# Designing a nanobody against a DUF1659 domain-containing protein

Target, a DUF1659 domain-containing protein from Bacilli: MANVDFKEAVVRLTYDAGLTQDGKMIKKAKTYRNVKQTATADQLSELTGILSSFSSFPIIAAEKIETGNIQN

Starting nanobody, numbered sequentially along its chain: QVQLVESGGGLVQAGGSLRLSCAASGSTSSIKIRGWYRQAPGKQRELVAVIILDIVTDYADSVEGRSTISSDNAKNTVYLQLSSLKPEDTAVYYCNAGSGPPHYRRDDETYWGQGTQVTVSS

This is the structural model for those sequences.
């Protein structure tokens, strides 16, 4: 029986860091590792709010990225 | 009001380990971020490790790979395990807790412990 077992979870924030001379958006990202598997959507939403308050750049995306091991 | 009490500091040989504890008491419901800072003589206070909402941790580059921050919510206590200690880790270690990082927002509650000395001999 195959399984997908939890390996890790991270939260990645993407910021609007301004414009290039060509007028294209500069995107910066910061990844927070060691996110608990049991974190709920409400907890992740609150976390994103707190982490966004650490930066003067506006947040344009917040992602939970979860990796699993495929077991056979 | 929140009171923070650090313990676990002391003198240790290079290569050794210490576990620092920070017990919180009082009205802790607004505490979202807990962390450890340190200040070596002649230097500015710097972040060592932070735990946010008990679901994410982050570390200063200087201690990454040799430190672990954790919490025990039943005891309102946060821990910092330091290993592979170096003489440059010698500092007073301060516990910090609040609704945000220290000195970031005027409206954030933030509290500091009295500090605990860690001395690493070579």
């Amino acid at each position: 029986m195959a399984n997908v077992d939890f390996k890790e979870a991270v939260v990645r924030l993407t910021y609007d860091a301004g414009l290039t001379q060509d007028g294209k958006m500069i995107k910066k990202a910061k990844t927070y590792r060691n996110v608990k598997q049991t974190a709920t959507a409400d907890q992740l939403s609150e976390l994103t709010g707190i982490l966004s308050s650490f930066s003067s750049f506006p947040i344009i995306a917040a992602e939970k990225i979860e990796t699993g091991n495929i077991q056979n | 009001q929140v009171q923070l009490v650090e313990s676990g500091g002391g003198l240790v040989q290079a290569g050794g380990s210490l576990r620092l504890s920070c017990a919180a008491s009082g009205s802790t419901s607004s505490i979202k971020i807990r962390g450890w800072y340190r200040q070596a003589p002649g230097k500015q206070r710097e972040l060592v490790a932070v735990i946010i909402l008990d679901i994410v941790t982050d570390y200063a580059d200087s201690v990454e790979g040799r430190s672990t921050i954790s919490s025990d919510n039943a005891k309102n206590t946060v821990y910092l395990q330091l290993s592979s200690l170096k003489p440059e880790d010698t500092a007073v270690y301060y516990c910090n807790a609040g609704s945000g990082p220290p000195h970031y927002r005027r409206d954030d509650e933030t509290y500091w412990g009295q500090g605990t000395q860690v001395t690493v001999s070579s």

All structures and changes in binding described here are predictions, not measurements.

## I55D/Y104P/D108N

Problem: What do I55D in the binder's CDR2 and Y104P/D108N in its CDR3 do?

Solution: The design is predicted to bind more weakly than the start. I55 packs against target A39, Q43 and L47 and hydrogen-bonds with K36, backbone to backbone; D55 trades this for a salt bridge to K36. P104 loses the tyrosine's hold on target S53, F54 and S55, N108 only grazes S53, and the pose shifts.

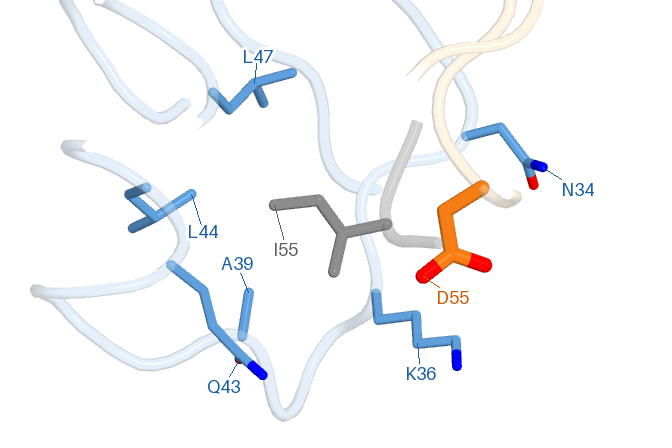
I55D near target K36, A39, Q43 and L47, with the old side chain gray, the new one orange and target residues blue. Each close-up shows one of several predicted models, with close polar atoms joined by dashes; a bond that most other predictions lack is treated as absent in the text.

## I52V/I55D/Y104P

Problem: What if I55D/Y104P comes with I52V in CDR2?

Solution: This also ranks worse than the start. Valine shortens a side chain that rests on target L47, I50 and F54, but no reliable pose emerges to explain the result.

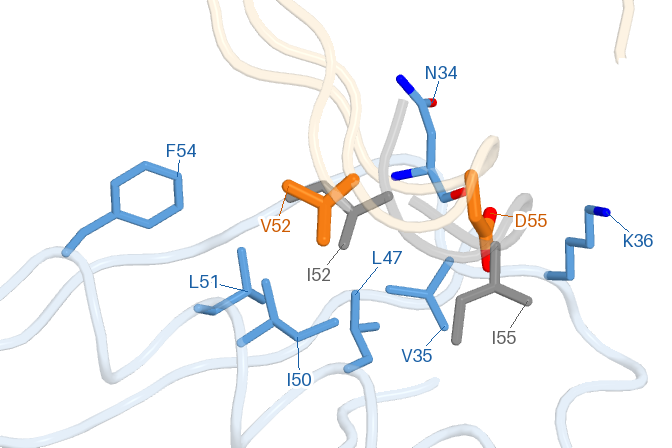
I55D and I52V near target K36, L47, I50 and F54.

## K32R/I55V/D58K

Problem: How does K32R in CDR1 fare alongside I55V/D58K?

Solution: Predicted binding is far weaker, and the pose is uncertain. Binder K32 and D58 originally form salt bridges with target E46 and K30, respectively. Arginine keeps its position positive, whereas K58 might repel K30.

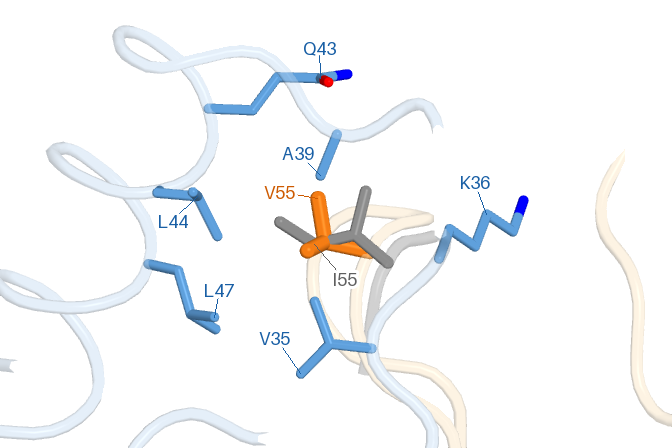
I55V near target K36, A39, Q43 and L47.

## I55D/Y104P

Problem: What happens with just I55D/Y104P?

Solution: The pair ranks far worse than the start and yields no dependable pose. Replacing two large contacting side chains at once may remove too much packing.

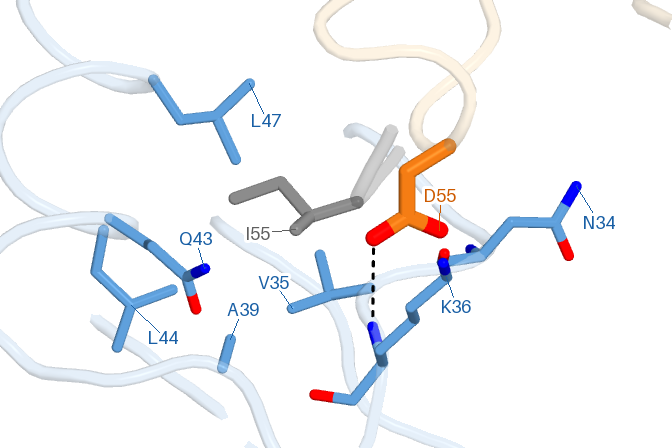
I55D near target V35, K36, A39 and L47.

## I55W/Y104Q

Problem: How do tryptophan at 55 and glutamine at 104 compare with the originals?

Solution: They are predicted to weaken binding. W55 lies against target V35, K36, A39 and L47, but both it and binder D54 lack the earlier hydrogen bonds to K36. Q104 touches only target S53, without the tyrosine's hydrogen bonds.

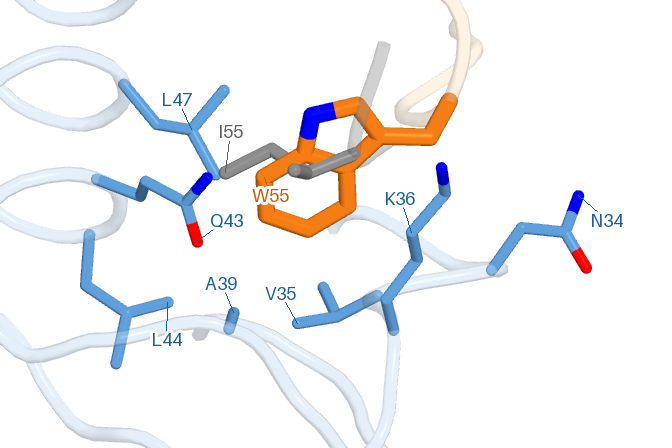
I55W near target V35, K36, A39 and L47.

## I55T/Y104E

Problem: What about threonine and glutamate at those positions?

Solution: The design ranks worse, so the start remains the current lead. T55 touches only target K36, and E104 only S53; both lose packing and hydrogen bonds.

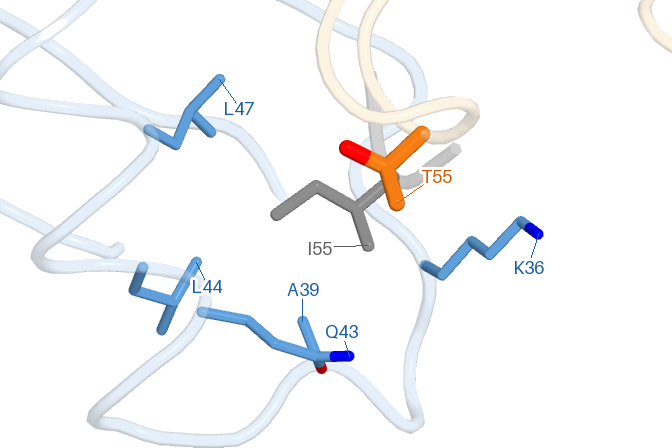
I55T near target K36, A39, Q43 and L47.

## I55D/H103G

Problem: What follows from pairing I55D with H103G in CDR3?

Solution: This design is predicted to bind more tightly and becomes the current lead. D55 forms a salt bridge with target K36, and the pose shifts, bringing binder L47 and V50 onto target F54. Neither H103 nor G103 makes a lasting contact, though glycine may free the loop. Neither change is tested alone.

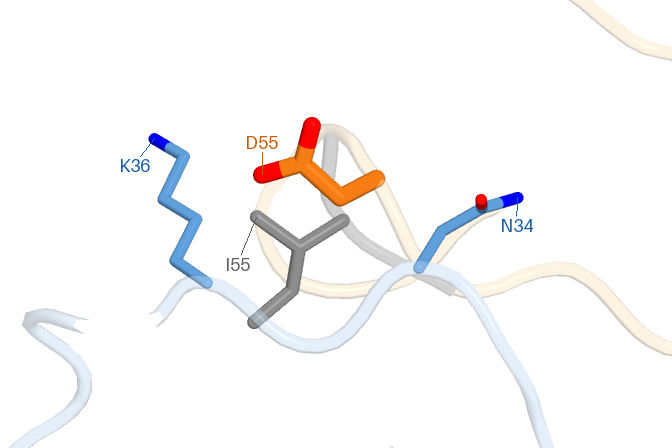
I55D near target N34 and K36, with the old binder laid onto the new pose.

## D55M/Y104F

Problem: How does the current lead respond to D55M/Y104F?

Solution: Binding is predicted to weaken. M55 gives up the salt bridge to target K36 for glancing contacts. In the lead's pose, Y104 hydrogen-bonds to the backbone of target G49; F104 lacks the necessary hydroxyl and retains only S53 packing.

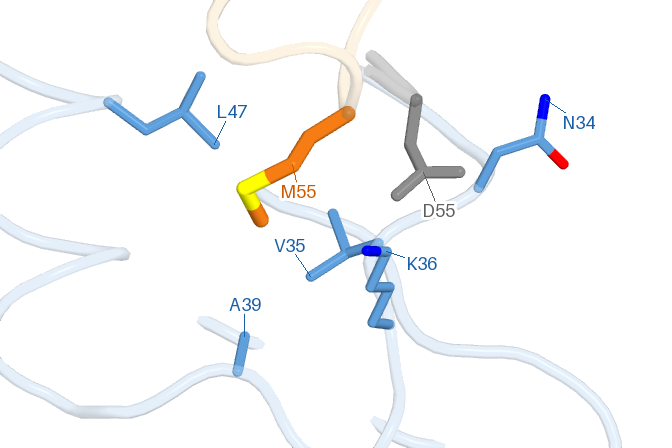
D55M near target N34, V35, K36 and L47.

## D55L/V56T/Y104P

Problem: What do D55L/V56T in CDR2 do together with Y104P?

Solution: The combination ranks worse than the current lead. The pose shifts, and L55 recovers the original isoleucine's contacts but has no charge for target K36. T56 exchanges packing on target V35 for a hydrogen bond to R33's backbone, while P104 makes no stable contact.

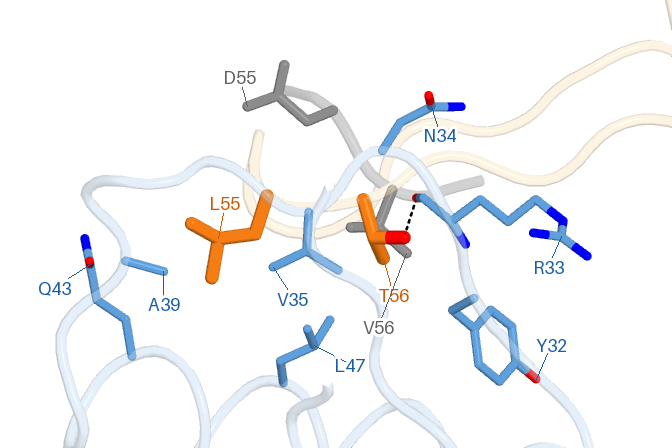
V56T and D55L near target Y32, R33, V35 and L47.

## I33V/V56T/Y104P

Problem: What if V56T/Y104P is joined by I33V in CDR1?

Solution: Predicted binding strengthens, making this the current lead. T56, similar to valine in shape, keeps its packing on target Y32, V35 and L47. V33 only brushes target F54, and P104 loses the tyrosine's contacts, although binder I52 regains F54. The contacts do not clearly explain the gain. The contrast with the previous design points to V33, the retained D55, or both.

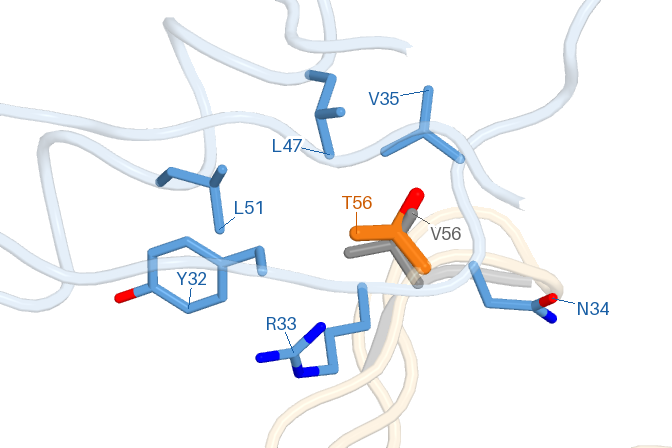
V56T near target Y32, V35 and L47.

## K32H/R106K

Problem: What is the effect of K32H in CDR1 with R106K in CDR3?

Solution: The design ranks about the same, and the current lead stays. H32 still packs on target I50 but loses the salt bridge to E46, suggesting that this bridge is dispensable here. K106 loses only a faint touch on target S53.

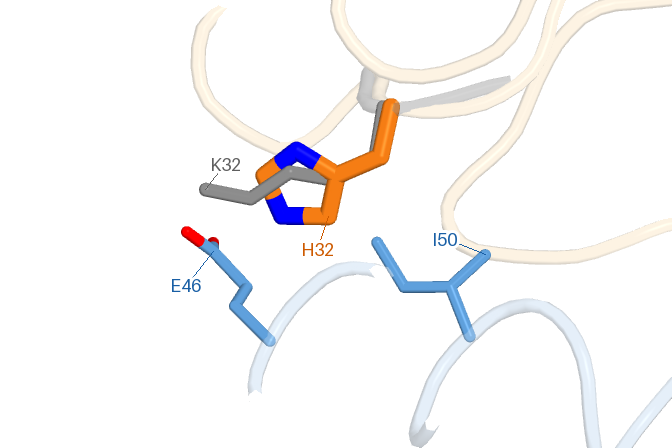
K32H near target E46 and I50.

## V50S/I52L/P101E

Problem: How do V50S/I52L in CDR2 and P101E in CDR3 fare?

Solution: The design is predicted to bind much more weakly, with no trustworthy pose. All three original residues pack on target F54, whose nonpolar ring is probably a poor partner for serine or glutamate.

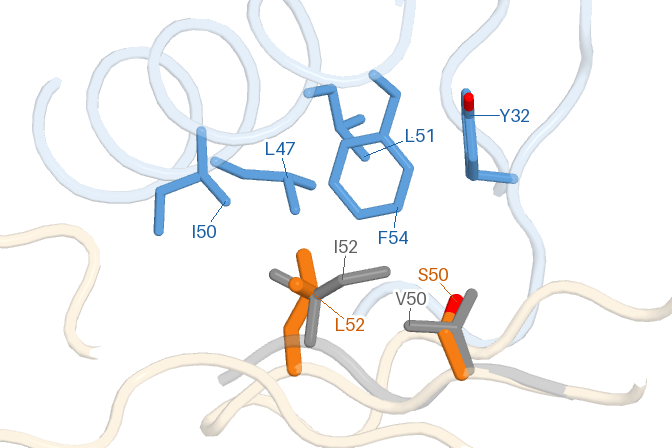
I52L and V50S near target L47, I50, L51 and F54, with the variant laid onto the earlier pose.

## R34K/I52V/S99T

Problem: What comes of R34K/I52V/S99T, one conservative change in each CDR?

Solution: This ranks better and takes over as the current lead. V52 keeps isoleucine's packing on target L47, I50, L51 and F54, and binder V33 settles onto F54. Binder position 34 still has no steady contact, and 99 still skims target I50. A smaller residue at 52 may ease the fit, but the credit cannot be divided.

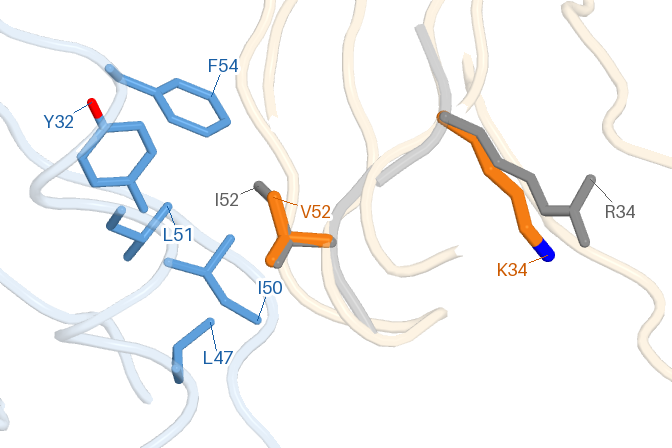
I52V and R34K near target L47, I50, L51 and F54.

## V33M/V52M/T56Y

Problem: What do larger side chains at 33, 52 and 56 do?

Solution: They are predicted to weaken binding greatly. M33 keeps target F54, but M52 loses it and Y56 loses target Y32. Hydrogen bonds from binder D55 and T57 to target N34 and R33 also disappear, perhaps because the added bulk displaces CDR2.

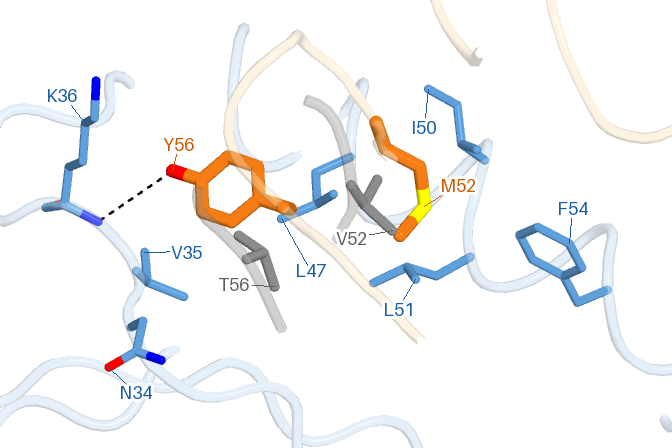
T56Y and V52M near target V35, L47, I50 and F54.

## L53V/D55H/T56I

Problem: How does CDR2 take L53V/D55H/T56I?

Solution: The design ranks far worse. The shorter V53 loses leucine's packing on target E46, L47 and I50. H55 still touches target K36 but drops the hydrogen bond to N34. Although I56 additionally reaches target L51, binder T57 loses its backbone bond with R33.

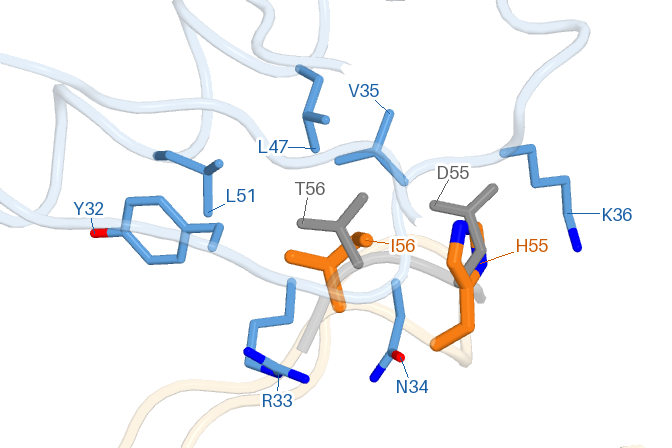
T56I and D55H near target Y32, N34, K36 and L47.

## V33M/T57W/P101F

Problem: What happens when V33M accompanies T57W/P101F?

Solution: Much weaker binding is predicted, and the pose is unresolved. In the current lead, V33 and P101 rest on target F54 while T57 pairs with the backbone of target R33. Three larger residues may crowd these sites.

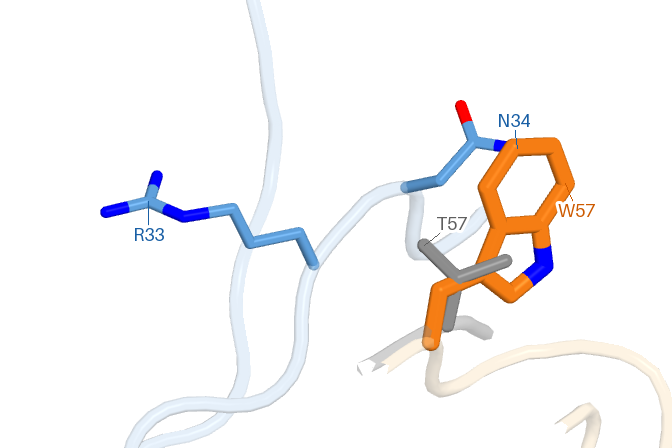
T57W near target R33 and N34, with the variant laid onto the earlier pose.

## V50Y/T57H

Problem: How do two rings in CDR2, V50Y/T57H, affect the current lead?

Solution: The design ranks worse. H57 keeps the backbone bond with target R33 and adds one to N34, but Y50 leaves target F54 and only grazes Y32. Binder D58 also loses its salt bridge with target K30.

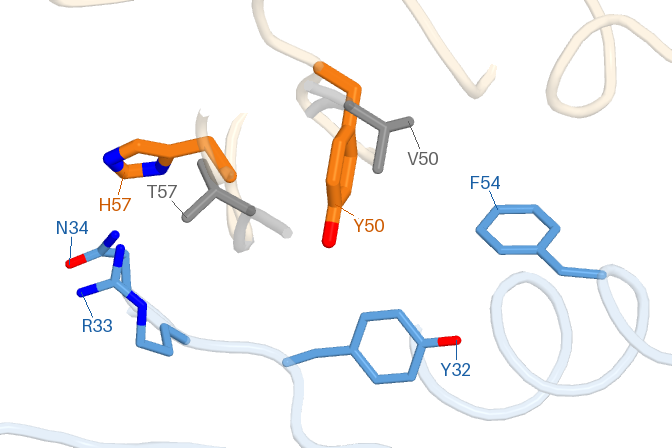
T57H and V50Y near target Y32, R33, N34 and F54.

## What this target wants from a binder

The best design carries I33V/R34K/I52V/I55D/V56T/S99T/H103G/Y104P. It ranks far better than the start, with a confidently predicted interface.

Its sequence: QVQLVESGGGLVQAGGSLRLSCAASGSTSSIKVKGWYRQAPGKQRELVAVIVLDDTTDYADSVEGRSTISSDNAKNTVYLQLSSLKPEDTAVYYCNAGTGPPGPRRDDETYWGQGTQVTVSS

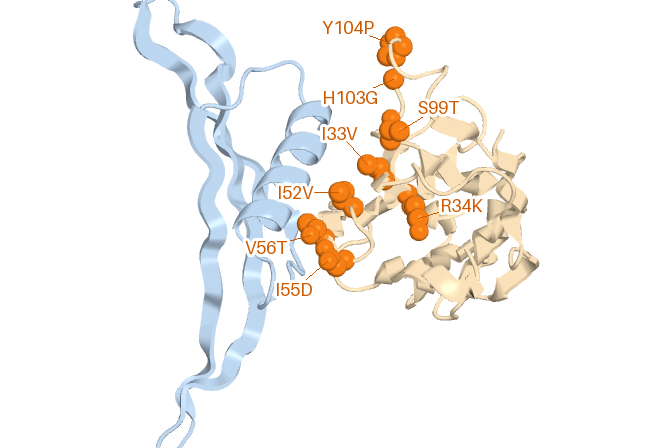
The whole final complex, target pale blue and binder pale orange, with side chains that differ from the start as orange spheres.

The predictions favor compact nonpolar side chains against the target's helical patch of L47, I50, L51 and F54. Binder V33, V50, V52 and P101 gather around F54, while L53 covers E46, L47 and I50.

Along the target's neighboring strand and loop, they favor small residues that preserve hydrogen bonds and complement its lysines. Binder D55 bonds to N34 and lies against K36, T56 packs on Y32, V35 and L47, T57 pairs with R33's backbone, and D58 forms a salt bridge with K30. Binder K32's bridge to target E46 seems less important, and tyrosine at 104 is not essential.

The predictions discourage bulk at binder positions 33, 50, 52, 56 and 57, polar replacements facing target F54, shortening binder L53, and a positive charge at 58. Because every design combines changes, these preferences remain inferences.